Client: The target is a DUF2288 domain-containing protein: MKPGFSAKMPAFLLTDFLRIPPMTDQTSTLYAKLLGETAIIEWKALERFWAKGDLIWVDPNLDLIAVAEAMAENRSEIFAKWRSDGTVGPVSAEQALDLQSRDPEIWAVVVSPFIVIQVKGQEEA

The starting nanobody, numbered sequentially along its chain, is: QLQLVESGGGLVQAGGSMRLSCAASRNVEYIWVGWHRQAPGKQRELVAKILGDSTDYADSVKGRFTISRDNTKNTVYLQMNSLKVEDTAVYYCAAYRLPSYDTYWGQGTQVTVSS

Predicted starting complex, target first:
């Protein structure tokens, strides 16, 4: 990484890995666009979309933006794997009840006609 | 929670090759994993990163270093060829997921390139 790529934080506190540099020329434009369109939302704002079957749940251990990008690119083979692994799929009734009860903050990004979501702040322990 | 353990460092002569390994405690195919390095007196810098099939490299190592992943072993590798004395550093494996920005670091492994 060149010195010209700035990070707001001092190096010793740095997770600069995540700052822009993305390094640059290998991060896709679509990935960056989807990341910029990702927002926090509450379950009550999502509930009507769940009722219509429009919500896609993503396991906290996956990069949400990578899943959204794969969906936008119609990469059906990788989606089949995620569905089989249980890491990406429609929001189940059981999950919907859990989200309603816990009311966590949720990351959401639209990949029309779907909304791809992931619970923020997955408990690490 | 996610744990990363680096290995493979050591002493190597300039022009030589070495492979570093980063063993993860679970699957890391679809989160970012990267190698950083910190030379004495310098700031830590990102060297290479991988997510799914996408890879990227710092200009200083392009063409000499290759990052790869073996999903059956939950391990990410950094193959380092044509090593130079300036590649001497502690190399760290890191992983993160966007947008949550949870970052996990390994303990580091020393690479020393001598003539």

Consultant: All structures and binding outcomes here are computed predictions rather than measurements.

Client: The first trial changes the binder's Asp56 to Asn and Arg97 to Ile. Asp56, in CDR2, touches target Met23. Arg97, in CDR3, hydrogen-bonds to the target's Pro60 backbone and lies along Asn61, Leu62 and Asp63. Is this an improvement or a regression?

Consultant: A large predicted regression, with no reliable binding pose. Isoleucine lacks arginine's reach and hydrogen bonding, which may matter, but the mutations arrive together. The starting design remains the current lead.

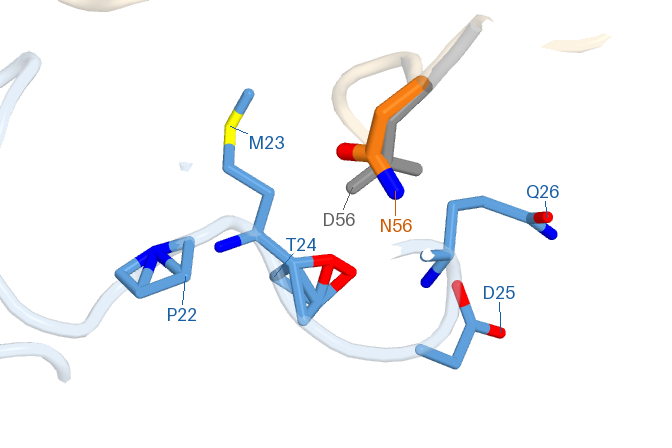
Asp56 to Asn is overlaid on the earlier pose near target Met23, with the old side chain gray, the new one orange and target residues blue. Only one of the repeated predictions is pictured each time, with dashes for its possible hydrogen bonds; a bond that most other predictions lack is treated as absent in the text.

Client: Next is Tyr30 to Phe in CDR1. Tyr30 rests against target Ile78 and Trp82 and shares a backbone hydrogen bond with target Asp63. Gain, loss or neutral?

Consultant: A large computed loss, leaving no convincing complex. Phenylalanine keeps the ring and backbone, so the hydroxyl seems important, though the contacts don't explain why.

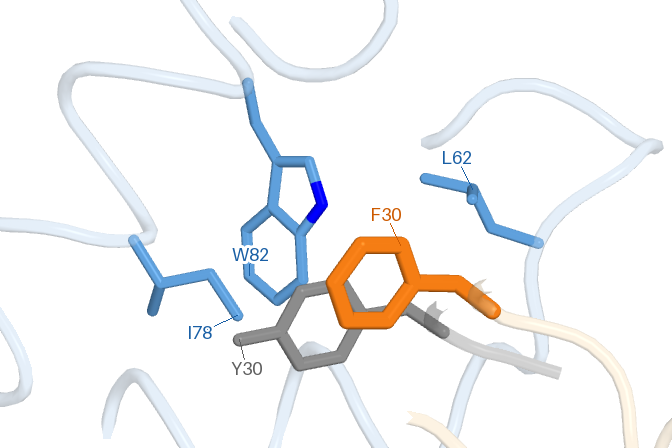
Tyr30 to Phe is shown beside target Leu62, Ile78 and Trp82.

Client: Does Asp56 to Asn with Tyr101 to Gly gain or lose affinity? Asp56 contacts target Met23, while Tyr101, in CDR3, has no consistent partner.

Consultant: Neither; predicted affinity is about the same, and neither mutation is kept. The pose shifts: Asn56 meets target Pro21 and Pro22, binder Pro99 reaches target Thr38, and Gly101 has no lasting contact. This tolerance points to Arg97 to Ile as the likelier problem earlier.

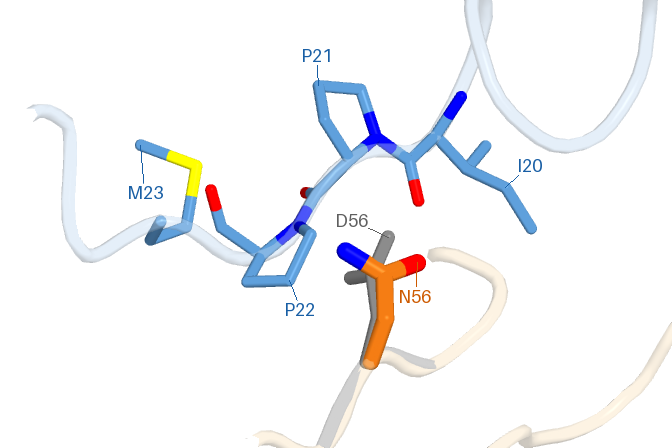
Asp56 to Asn appears near target Pro21, Pro22 and Met23, with the old binder overlaid on the new pose.

Client: Which way does Arg97 to Asp shift affinity? That arginine follows the target loop from Pro60 to Asp63.

Consultant: Sharply downward, in the prediction, with no dependable pose. Aspartate cannot donate arginine's hydrogen bond, and its negative charge probably sits badly near target Asp63.

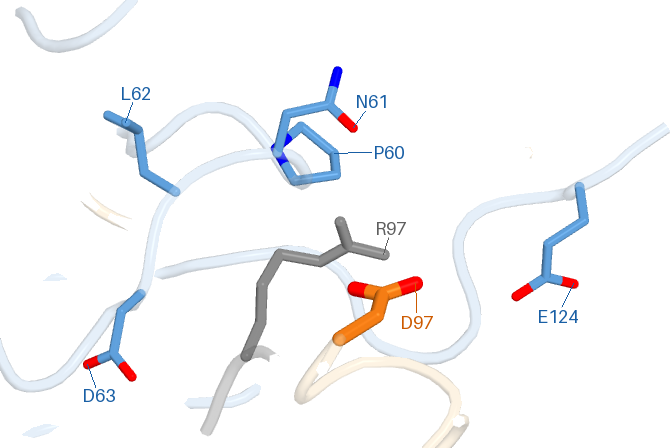
Arg97 to Asp is overlaid on the earlier pose beside target Pro60 through Asp63.

Client: Does Tyr30 to Arg with Tyr101 to Asn weaken binding? Tyr30 leans on target Ile78 and Trp82, and Tyr101 has no regular contact.

Consultant: Yes, modelled binding is much weaker, and no clear pose emerges. A charged side chain plausibly suits that hydrophobic patch poorly, although Asn101 could contribute.

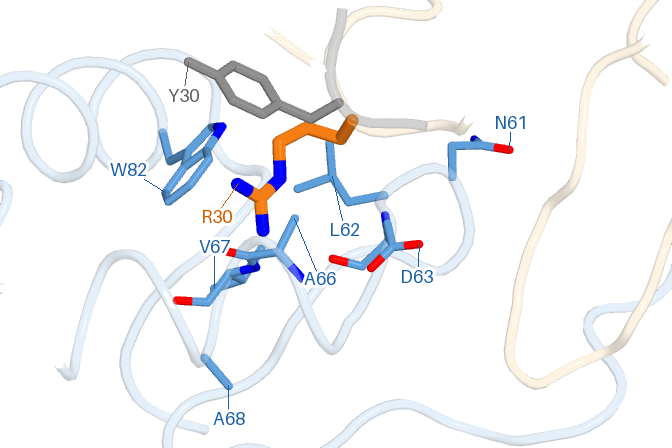
Tyr30 to Arg is overlaid on the earlier pose near target Asp63 and Trp82.

Client: Pro99, in CDR3, nestles against target Leu64, Ile65 and Trp107. Is Pro99 to Trp an improvement or a regression?

Consultant: A severe predicted regression, without a credible pose. Tryptophan is probably too bulky here, and it removes proline's restraint on the loop.

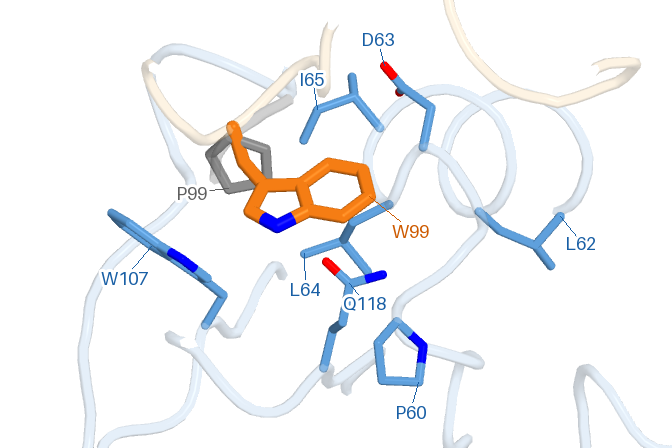
Pro99 to Trp is overlaid on the earlier pose among target Leu64, Ile65 and Trp107.

Client: Trp32, in CDR1, contacts target Phe17 and Tyr31 and hydrogen-bonds to the latter. How would you label Trp32 to Pro?

Consultant: A large predicted loss, with the binder's placement uncertain. Proline offers neither an aromatic surface nor a hydrogen-bond donor, and may distort the backbone.

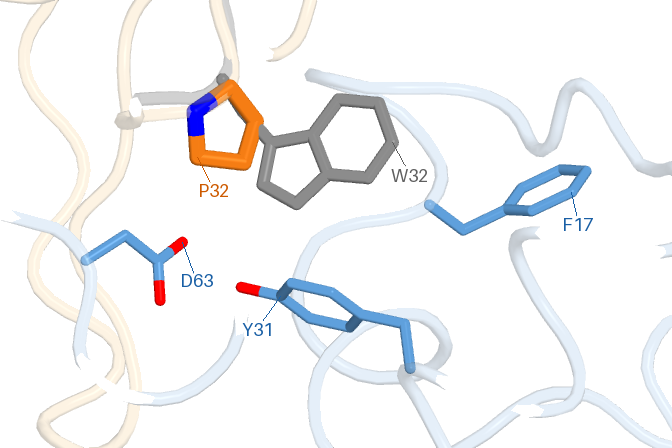
Trp32 to Pro is shown with target Phe17, Tyr31 and Asp63.

Client: Does Trp32 to Leu, at that same contact with target Phe17 and Tyr31, gain or lose affinity?

Consultant: It is expected to lose a great deal, again without a trustworthy pose. Both substitutions together suggest that hydrophobicity is insufficient: the site seems to need tryptophan's broad ring, its hydrogen bond, or both.

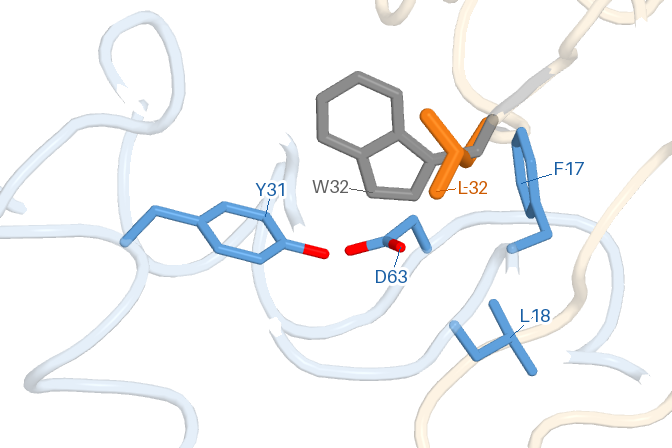
Trp32 to Leu is overlaid on the earlier pose near target Phe17, Leu18 and Tyr31.

Client: Lys49, in CDR2, also touches target Phe17. Where does Lys49 to Tyr move affinity?

Consultant: Downward; predicted affinity drops, though less steeply than with the Trp32 mutations. No pose is well supported. A rigid ring may fit less easily than lysine's flexible chain, even beside an aromatic partner.

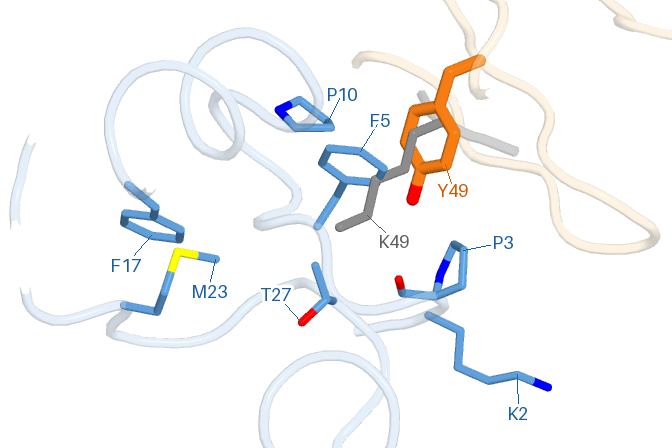
Lys49 to Tyr is shown with target residues including Phe17 and Met23.

Client: Leu98, in CDR3, sits against target Tyr31 and Leu35, while its backbone hydrogen-bonds to target Asp63 and Leu64. Does Leu98 to Ser weaken binding?

Consultant: No, it strengthens predicted binding, and this variant becomes the current lead. Ser98 keeps the backbone bonds and trades the hydrophobic contacts for a hydrogen bond to target Tyr31. The pose shifts, bringing binder Asp56 against target Thr24. A small hydroxyl-bearing residue may let the loop settle better while giving that tyrosine a polar partner.

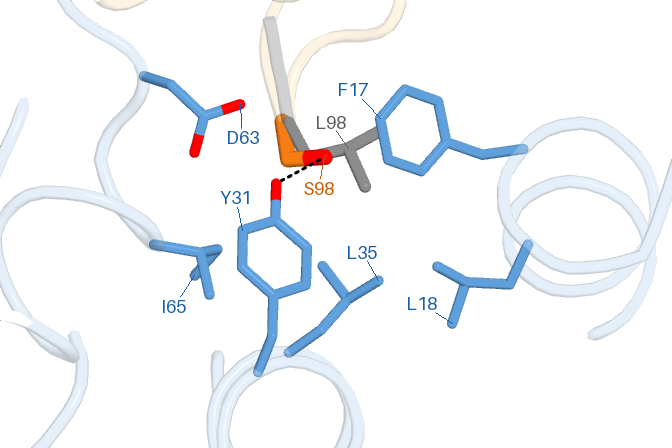
Leu98 to Ser is shown among target Tyr31, Leu35 and Asp63.

Client: Now take Ser98 to Trp with Ser100 to Ile. These CDR3 serines hydrogen-bond to target Tyr31 and Trp107, respectively. Improvement or regression over the current lead?

Consultant: A large computed regression, with no reliable arrangement of the complex. Added bulk and lost hydroxyls are plausible causes, but neither mutation is isolated.

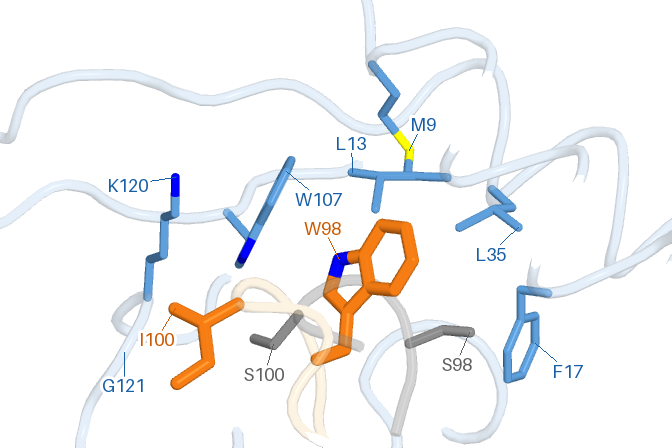
Ser98 to Trp and Ser100 to Ile are overlaid on the earlier pose near target Leu35 and Trp107.

Client: Leu51, in CDR2, touches target Tyr31, Asp63 and Ala66, and Tyr96, in CDR3, touches target Phe17. Is Leu51 to Ile with Tyr96 to Leu a gain, a loss or neutral?

Consultant: A predicted gain, and both join Ser98 in the current lead. Ile51 keeps target Asp63 and Ala66 but leaves Tyr31, while Leu96 contacts target Phe17 and Leu18. As the pose shifts, binder Gln1 loses its hydrogen bond to target Glu123, and binder Asp56 parts from target Thr24. A better hydrophobic fit may outweigh those losses, though the credit belongs to the pair.

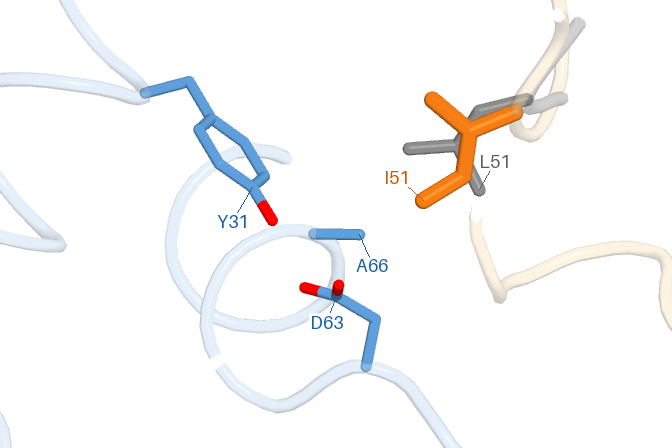
Leu51 to Ile is shown beside target Tyr31, Asp63 and Ala66.

Client: Does Ile51 to Met with Ala95 to Phe gain or lose affinity? Ile51 meets target Asp63 and Ala66, and Ala95, in CDR3, only grazes target Phe17.

Consultant: It loses much of its predicted affinity, and the pose is unresolved. Phenylalanine may not fit alanine's space, or methionine may sit less snugly than isoleucine.

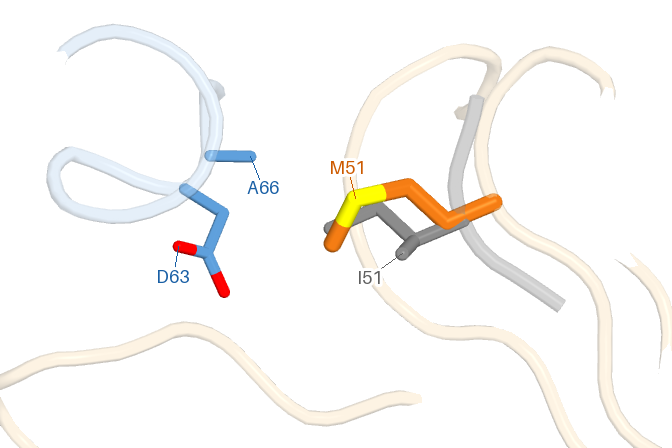
Ile51 to Met is shown near target Asp63 and Ala66.

Client: In CDR1, Arg26 rests on target Asn61 and Gly34 just brushes target Phe17. Which way does Arg26 to Leu with Gly34 to Ile shift affinity?

Consultant: Steeply downward, as modelled, with no convincing pose. Isoleucine could crowd the surface that receives target Phe17, and leucine may suit the polar Asn61 poorly. Their effects cannot be separated.

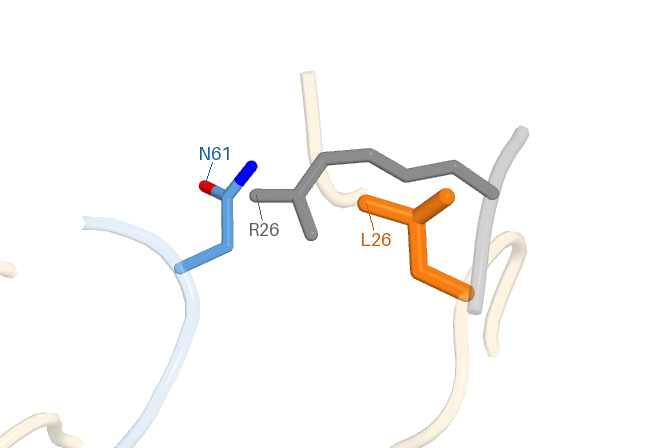
Arg26 to Leu is shown beside target Asn61.

Client: Does Asp56 to Ser with Ser98 to Thr weaken binding? Asp56 now only skims target Ile20 and Met23. Ser98 hydrogen-bonds to target Tyr31 and, through its backbone, to Asp63 and Leu64.

Consultant: No, binding is predicted to strengthen, so the current lead takes both mutations. Thr98 preserves serine's bonds and adds another to target Asp63, while Ser56 has no persistent contact. The added bond is a plausible reason, but removing the charge at position 56 may also help.

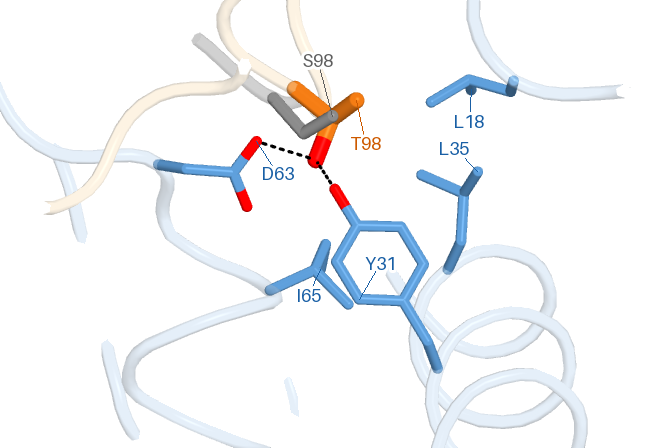
Ser98 to Thr is shown among target Tyr31, Leu35 and Asp63.

Client: Thr98 hydrogen-bonds to target Tyr31 and Asp63, and Ser100 to target Trp107. Is Thr98 to Met with Ser100 to Pro an improvement or a regression?

Consultant: A major predicted regression, lacking a dependable pose. Both hydroxyls disappear, and a proline beside binder Pro99 may bend the loop unfavorably. Leucine is accommodated at position 98 in the starting design, so methionine's size alone may not explain it.

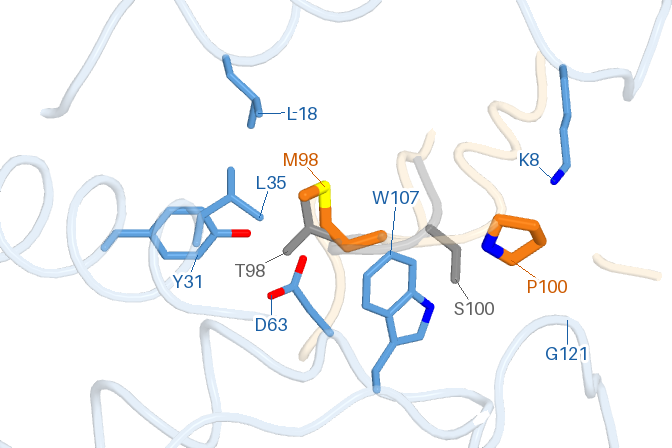
Thr98 to Met and Ser100 to Pro are overlaid on the earlier pose near target Tyr31, Asp63 and Trp107.

Client: Pro99 now lies against target Thr38, Leu64 and Trp107. Is Pro99 to Tyr a gain, a loss or neutral?

Consultant: A heavy computed loss, with no clear placement on the target. As with tryptophan, a large aromatic residue seems unable to replace the compact, rigid proline.

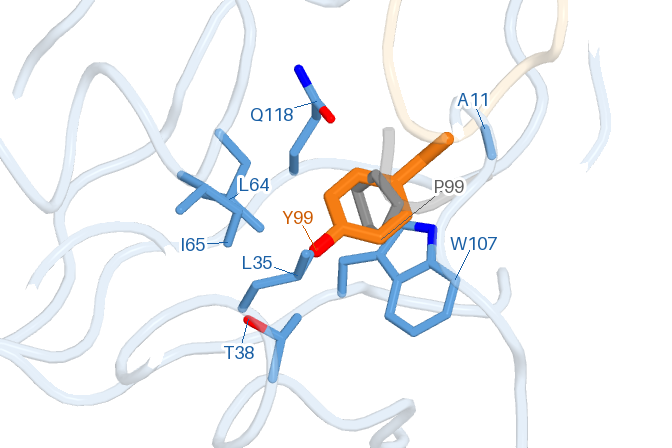
Pro99 to Tyr is shown among target Thr38, Leu64 and Trp107.

Client: Does Ser54 to Gly with Arg97 to Tyr gain or lose affinity? Ser54, in CDR2, has no stable contact. Arg97 still lines target Pro60 through Asp63, hydrogen-bonding to the Pro60 backbone.

Consultant: Predicted affinity falls greatly, and no pose is credible. Losing arginine is the likelier cause, given the other trials at position 97, though glycine could also loosen CDR2.

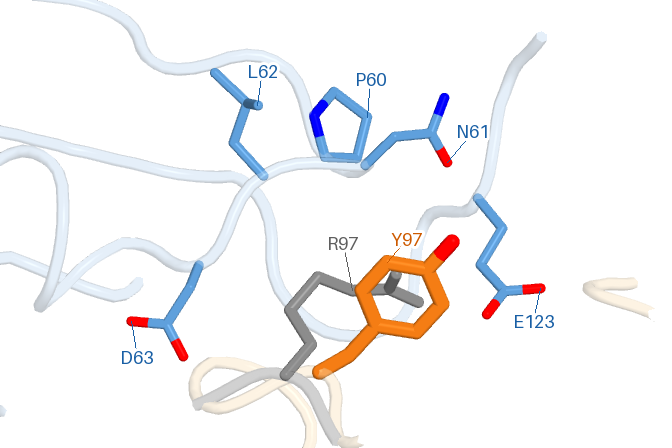
Arg97 to Tyr is overlaid on the earlier pose beside target Pro60 through Asp63.

Client: Which design comes out best overall?

Consultant: The one carrying Leu51 to Ile, Asp56 to Ser, Tyr96 to Leu and Leu98 to Thr. It is predicted to bind far better than the start, with moderate confidence in its interface.

Its sequence is: QLQLVESGGGLVQAGGSMRLSCAASRNVEYIWVGWHRQAPGKQRELVAKIIGDSTSYADSVKGRFTISRDNTKNTVYLQMNSLKVEDTAVYYCAALRTPSYDTYWGQGTQVTVSS

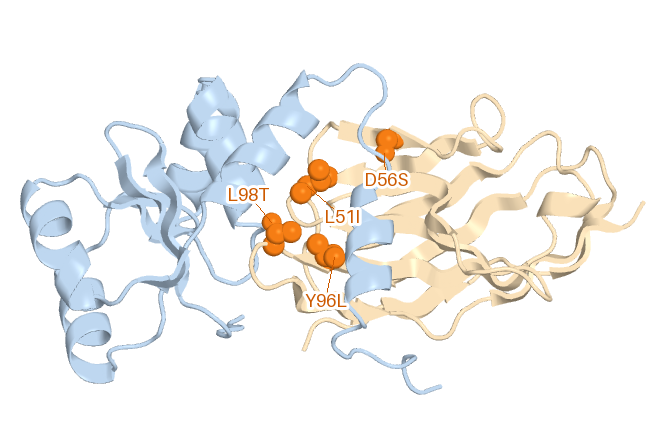
The whole final complex shows the target in pale blue and the binder in pale orange, with side chains that differ from the start as orange spheres.

Client: What does this target want from a binder?

Consultant: The predictions favor a CDR3 fitted closely along target Pro60 to Leu64. That means a long, hydrogen-bonding Arg97, a small hydroxyl-bearing serine or threonine at 98 facing target Tyr31, and a compact Pro99. Ser100, which bonds to target Trp107, looks worth keeping, though it is never changed alone.

They also favor hydrophobic cover for target Phe17 and Leu18, supplied by binder Trp32 and Leu96, the latter favored together with Ile51. Binder Tyr30 is best kept, hydroxyl included, against target Ile78 and Trp82. Modelled salt bridges join binder Glu29, Asp53 and Asp102 to target Lys81, Arg75 and Lys8, respectively, but no trial tests them.

Binder position 56 appears tolerant. The predictions argue against replacing Tyr30, Trp32 or Arg97, and against aromatic residues at 49 or 99. With less certainty, because those mutations come paired, they also discourage added bulk at 34 and 95.